Mutating a nanobody against a nuclear transport factor 2 family protein

A loop proline, its ring covered by side chains from a nanobody's CDR1 and CDR3, marked the site on this target, a nuclear transport factor 2 family protein from Paracoccaceae. All structures and binding changes described here were computed predictions, not experimental observations.

Target sequence: MGYTSFFKYMADRHLEGHDALVSRNFVFPLPIFVKDKVSVIKTEQAFRVLLAEYRATLELAGLVRTDTRQILAQRQQPDGISIAVEKQYYDINDVVCGSCQVTYFATVENDRLRFHMVEYTDIKAPMPLDQISIFKAA

Starting nanobody: QVQLQESGGGLVQAGGSLRLSCKASGIINSIPLITWYRQAPGKERELVALISRAGLAKTVDSVKGRFTISRDNVQNTVYLEMNNLKPEDTAVYYCNADRRGSEDDYWGQGTQVTVSS

The two are predicted to dock like this:
Amino acid sequence: MGYTSFFKYMADRHLEGHDALVSRNFVFPLPIFVKDKVSVIKTEQAFRVLLAEYRATLELAGLVRTDTRQILAQRQQPDGISIAVEKQYYDINDVVCGSCQVTYFATVENDRLRFHMVEYTDIKAPMPLDQISIFKAA
Amino acid sequence: QVQLQESGGGLVQAGGSLRLSCKASGIINSIPLITWYRQAPGKERELVALISRAGLAKTVDSVKGRFTISRDNVQNTVYLEMNNLKPEDTAVYYCNADRRGSEDDYWGQGTQVTVSS
């Protein structure tokens, strides 16, 4: 199963400030894991605030492009799937300035992904993710 | 109002097993997310495991392979199967319920788990 184009689409919409096109794919309450710590985002509106904080942090760090590549997709149960992607962040000079692995836990209904949980792993410096609220709790 | 009742805690020797239960009752159509936390004396409350209504489950690395979370949506009960228990698992275990459309979450009273060496 190939979802790379979908996640690239979402990353682009996020950087462009189209947070509603991103948030509509998520189910709330939404647990987000960072290093065995969880933040539960209770509403879509709260998630849009988080998306804005995330985007602002990337912009302050001078990160202008996100490259997303699917690593793995695995069926978890009859209606569940997990999709791991690698994200790499680039500055204006096309230098990689950070990376992470993100795993999305979803159900598939009518050929649509509905995301119920998110896990961030392998966060590599010098990304300033520690300034984002959910990562500070980690 | 939602009420949570934990049960199944106790004293066990290292290497032993316990099964914790978190039963949800009260006026609620469904419970979309149930989370187990634990708190040892002098430490902050920490996540152990969670499970969504769809049955998508996650456990933290420190208990991975030893603890298993499951839920029975008919009984509104979530279970934490704890195997190969270690003294560092000694804590009060709490369940927490997040309800759709509410900023408030709900906590049980906790159940003590004590693992002797």
């Amino acid at each position: 199963m190939g979802y790379t184009s979908f996640f690239k689409y979402m990353a682009d919409r996020h950087l462009e400030g189209h947070d509603a096109l991103v948030s509509r794919n998520f189910v709330f309450p939404l647990p987000i894991f960072v290093k065995d710590k969880v933040s539960v985002i209770k509403t879509e509106q709260a998630f849009r605030v988080l998306l804005a904080e995330y985007r602002a942090t990337l912009e302050l760090a001078g990160l202008v492009r996100t490259d997303t590549r699917q690593i793995l997709a695995q069926r978890q149960q009859p209606d569940g799937i997990s999709i791991a992607v690698e994200k790499q962040y680039y500055d204006i000079n096309d230098v990689v300035c950070g990376s992470c692995q993100v795993t999305y836990f979803a159900t598939v209904e009518n050929d649509r992904l509905r995301f119920h949980m998110v896990e961030y792993t392998d966060i590599k410096a010098p990304m300033p993710l520690d300034q984002i609220s959910i990562f500070k709790a980690a | 109002q939602v009420q949570l009742q934990e049960s199944g805690g106790g004293l066990v020797q290292a290497g032993g097993s316990l099964r914790l239960s978190c039963k949800a009752s009260g006026i609620i159509n469904s419970i979309p997310l149930i989370t187990w936390y634990r708190q040892a004396p002098g430490k902050e409350r920490e996540l152990v495991a969670l499970i969504s209504r769809a049955g998508l489950a996650k456990t933290v690395d420190s208990v991975k392979g030893r603890f298993t979370i499951s839920r029975d949506n008919v009984q509104n009960t979530v279970y934490l199967e704890m195997n190969n228990l270690k003294p560092e698992d000694t804590a009060v275990y709490y369940c927490n319920a997040d309800r759709r459309g509410s900023e408030d979450d709900y906590w049980g009273q906790g159940t003590q788990v004590t693992v002797s060496s």

Numbering ran sequentially along each chain, not by an antibody scheme. The proline was target P29, and the site extended across neighboring strands, with salt bridges to target K42 and E119. Each round mutated the template, meaning the best design so far.

Round 1 tried L50W in CDR2, which scored far below the template. The leucine had rested against target P31, F33 and M117, while the tryptophan variant could not be placed with confidence. The large indole may have been too bulky for this hydrophobic patch.

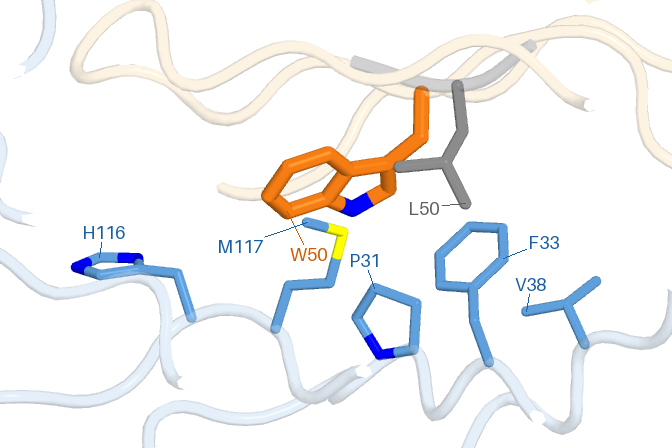
L50W near target P31, F33 and M117, with the old side chain gray, the new one orange and target residues blue. In every panel, a dashed line is a polar contact in that particular model; some don't hold up in repeat predictions, and the text doesn't count them.

In round 2, K58R in CDR2 ranked worse. The lysine had lain against target F33 and formed a salt bridge with target E119. Arginine preserved the charge, but no reliable complex emerged, leaving the loss unexplained.

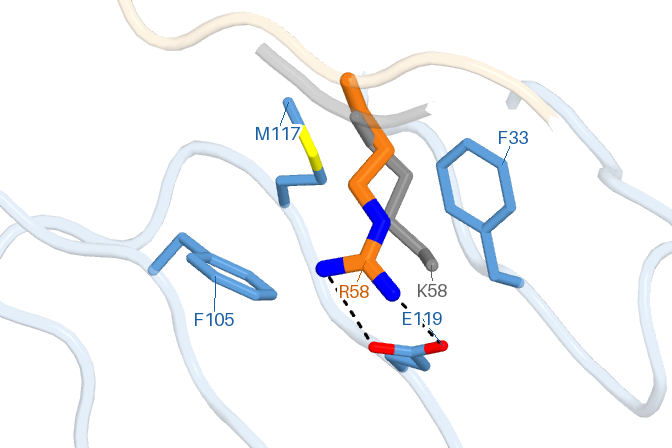
K58R beside target F33, F105, M117 and E119.

Round 3's mutation, L50H, was predicted to impair binding greatly. No dependable pose showed what became of the leucine's contacts with target P31, F33 and M117. Together with the tryptophan result, this suggested that the patch suited an aliphatic side chain better than a flat, partly polar ring.

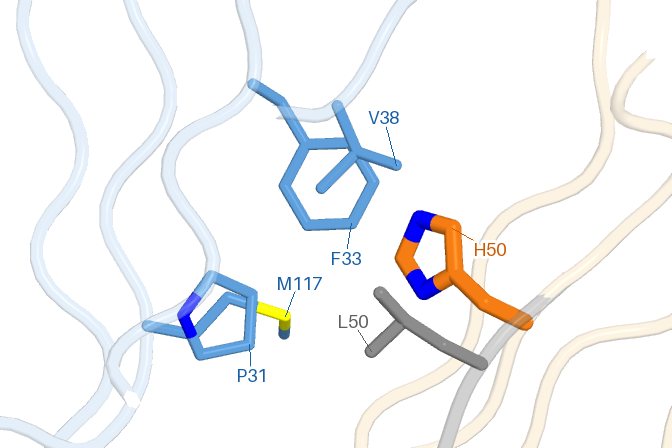
L50H among target P31, F33, V38 and M117.

Round 4 introduced G101N in CDR3, which ranked far better and became the template. The glycine had made no lasting contact. The asparagine formed a main-chain hydrogen bond with the backbone of target F28, leaned on target T43 and hydrogen bonded to the backbone of target E44. Binder S102 also paired its backbone with that of target K42, and binder E103 reached T43.

Farther away, binder K58 gained target M117, binder L47 left target F33, and binder D61 no longer sat near the like-charged target D36. Replacing a flexible glycine plausibly settled CDR3 against the target's exposed backbone.

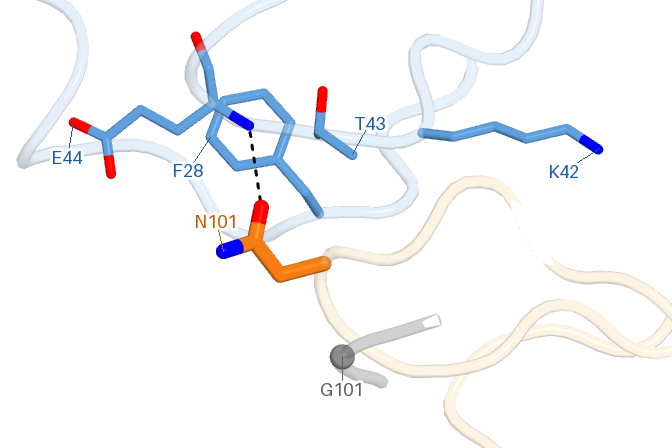
G101N near target F28, K42, T43 and E44, with the old binder laid onto the new pose.

In round 5, L56I+R99K scored level with the template and was not kept. In CDR2, isoleucine retained the leucine's contacts with target F105 and H116 and added M117. In CDR3, lysine only grazed target P29, as arginine had, while binder N101 lost its contact with target T43. Both swaps preserved side-chain character, consistent with the tie.

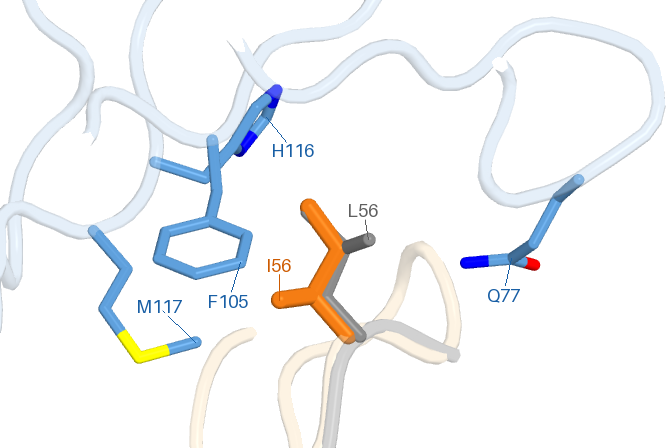
L56I beside target Q77, F105, H116 and M117.

Round 6 made L33G in CDR1, and the design ranked far worse. The leucine had spanned target P29, P31 and V40, and without it the model found no convincing arrangement. Removing the side chain probably uncovered a nonpolar surface important to the interface.

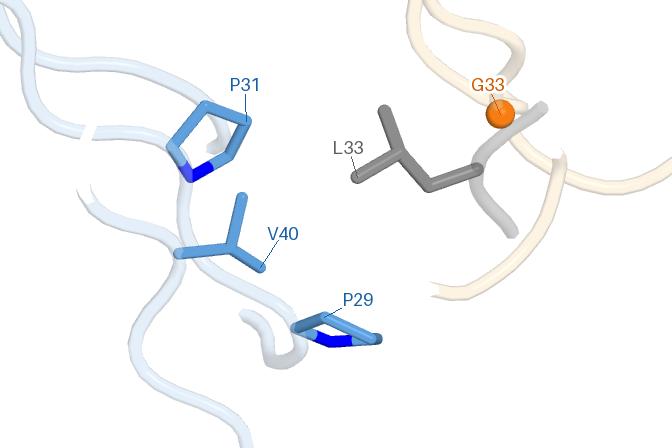
L33G facing target P29, P31 and V40.

With L56R in round 7, predicted binding was essentially unchanged, so the template stayed. Arginine kept the leucine's contact with target F105, exchanged H116 for M117 and hydrogen bonded to target Q76. The position apparently tolerated a charge without profiting from it.

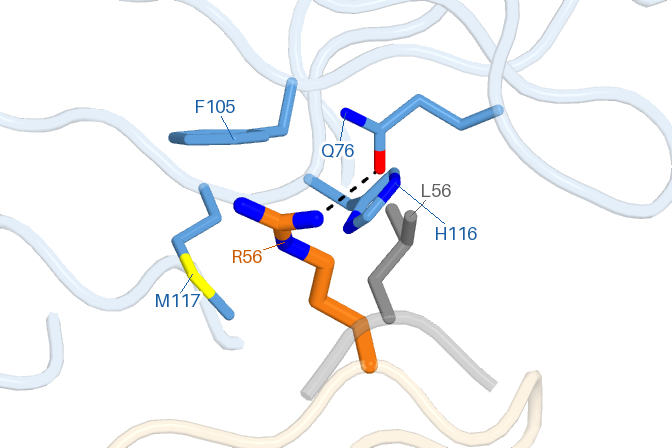
L56R near target Q76, F105, H116 and M117.

Round 8 brought P32E in CDR1, which scored above the template and was carried forward with G101N. Glutamate lay against target P29 just as proline had. Elsewhere, binder K58 lost target M117, and binder D61 again approached the like charge of target D36. These contacts did not account for the gain.

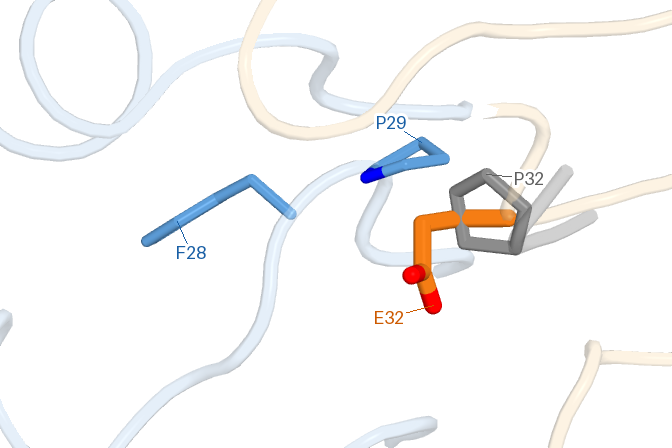
P32E next to target F28 and P29.

In round 9, N101R was predicted to impair binding. Arginine kept the backbone pairing with target F28 but lacked the asparagine's hydrogen bond to target E44. Binder S102 also lost its bond to target K42, although binder L47 regained target F33. The short amide seemed to support the loop's hydrogen bonds better than a long, charged side chain.

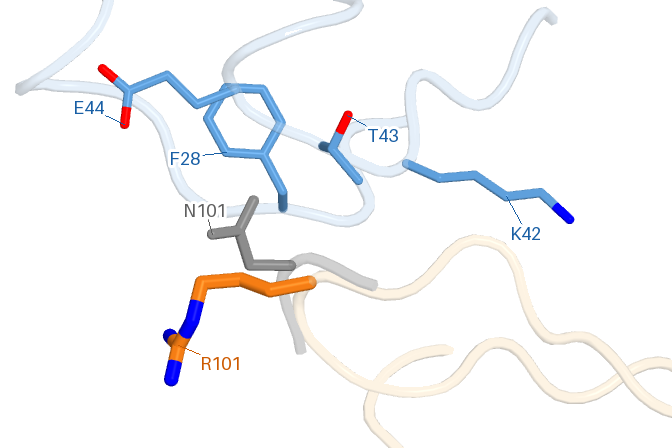
N101R alongside target F28, K42, T43 and E44.

Round 10 applied K58R to the updated template, where it ranked about the same and was not adopted. Arginine preserved the salt bridge to target E119 and the contact with F33, and also reached target F105 and M117. The same mutation had ranked worse in round 2, so its effect appeared to depend on the surrounding design.

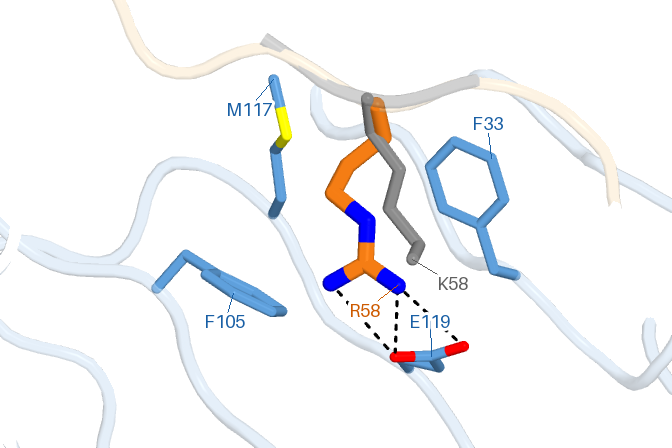
K58R with target F33, F105, M117 and E119.

R100Q, a CDR3 mutation in round 11, made no appreciable difference to the ranking and was set aside. Both arginine and glutamine merely brushed target F28 and P29, suggesting that the positive charge contributed little there.

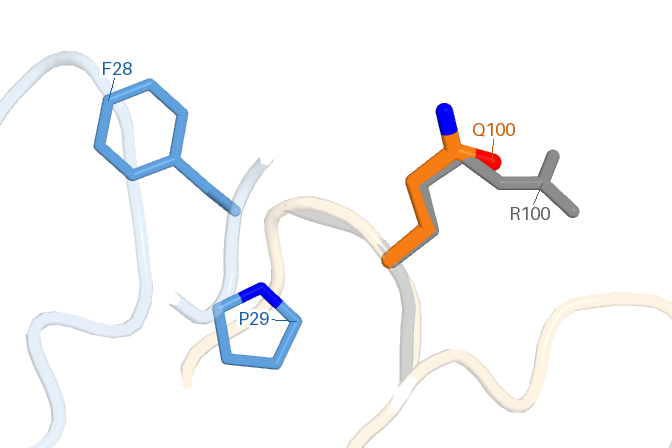
R100Q near target F28 and P29.

Round 12 combined L56F+R100H, which was predicted to improve binding, and both joined the template. Leucine had touched target F105 and H116, and phenylalanine extended that footprint to G80, A106 and T107. Histidine hydrogen bonded to the backbone of target F28, which arginine had only skimmed. Binder A54 also met target H116, and binder K58 recovered target M117. The broad ring lying across the strands, the new hydrogen bond or both could have helped, since neither mutation was tested alone.

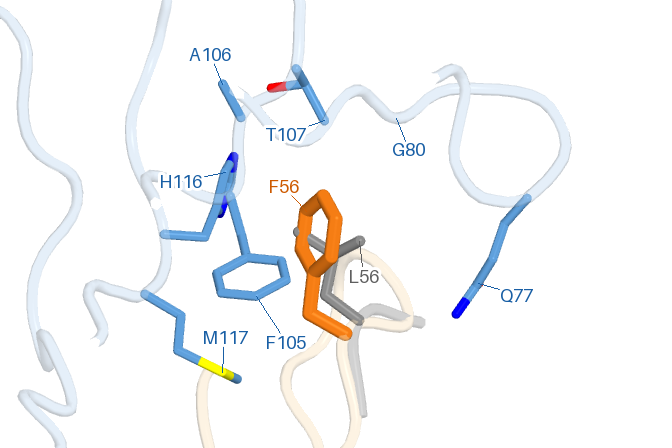
L56F among target G80, F105, A106, T107 and H116.

In round 13, D105E in CDR3 scored on a par with the template, which was retained. Either acid formed a salt bridge with target K42, whose flexible side chain presumably accommodated the difference in length.

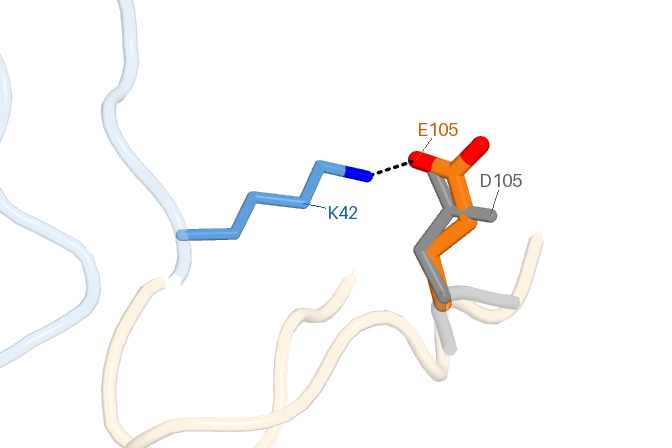
D105E opposite target K42.

Round 14 paired L33G+F56Q and scored far below the template. Glycine gave up the leucine's hold on target P29, P31 and V40. Glutamine still touched target F105 and hydrogen bonded to the backbone of A106, but lost the ring's wider coverage. L33G alone had been very damaging in round 6, so the share due to F56Q was unclear.

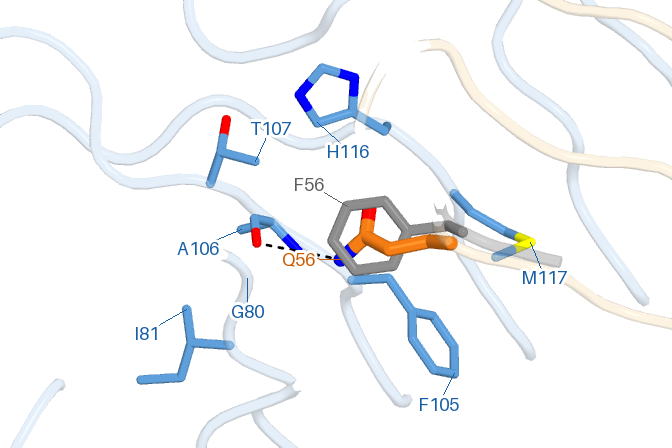
F56Q near target G80, F105, A106, T107 and H116.

For S52L+D98M in round 15, the ranking held steady and neither mutation was kept. In CDR2, leucine reached target P31 and H116, where serine had made no stable contact. In CDR3, methionine kept target P29 but traded the aspartate's salt bridge with target K42 for packing against V40 and K42. A backbone hydrogen bond involving K42 was lost at binder S102, and another appeared at binder E103. Added nonpolar contact may have offset the missing charge pair.

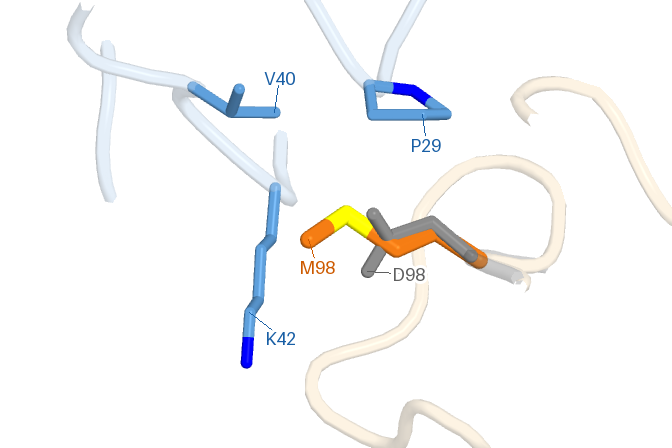
D98M beside target P29, V40 and K42.

Round 16 tested A54V in CDR2, which roughly tied with the template and was left out. Valine kept the alanine's contact with target H116, added T107 and made a backbone hydrogen bond to target Q77. Here again, a wider footprint did not bring a better rank.

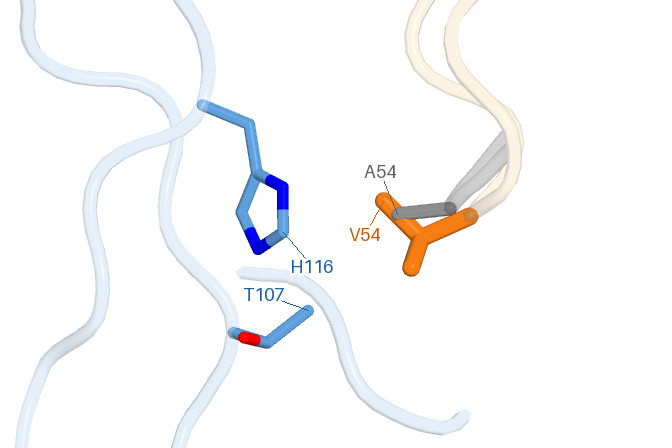
A54V next to target T107 and H116.

The best design overall carried P32E+L56F+R100H+G101N. It ranked far better than the starting nanobody, and its interface was modelled with confidence.

Final nanobody: QVQLQESGGGLVQAGGSLRLSCKASGIINSIELITWYRQAPGKERELVALISRAGFAKTVDSVKGRFTISRDNVQNTVYLEMNNLKPEDTAVYYCNADRHNSEDDYWGQGTQVTVSS

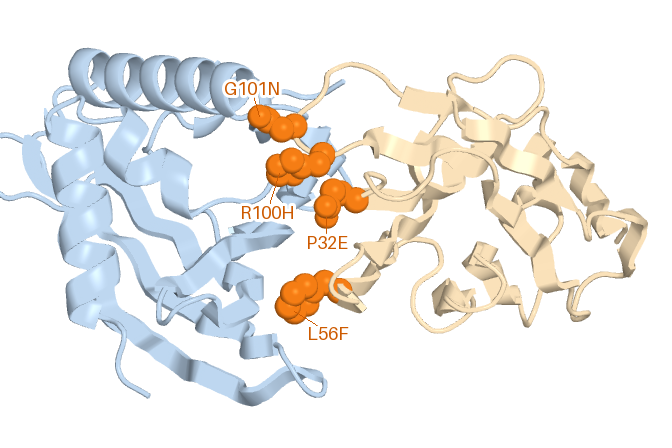
The final complex, with the target pale blue, the binder pale orange and side chains that differ from the start as orange spheres.

The predictions favored a binder with a hydrophobic center and a CDR3 hydrogen bonded to the target's backbone. Binder L33 covered target P29, P31 and V40, and binder L50 covered target P31 and F33. Asparagine was the best residue tried at binder position 101, joining S102 in bonds to target F28, K42 and E44. Phenylalanine at 56, over target F105 and H116, was favored together with histidine at 100, while glutamate at 32 helped for no evident structural reason. A basic residue at binder position 58 matched target E119, and acids at 98 and 105 matched target K42, although the charge at 98 could be given up alongside S52L.

The predictions argued against stripping the binder's side chain at 33, placing tryptophan or histidine at 50, or putting arginine at 101. Conservative swaps at 58 and 105, and larger side chains at 52 and 54, offered no predicted advantage in the combinations tried.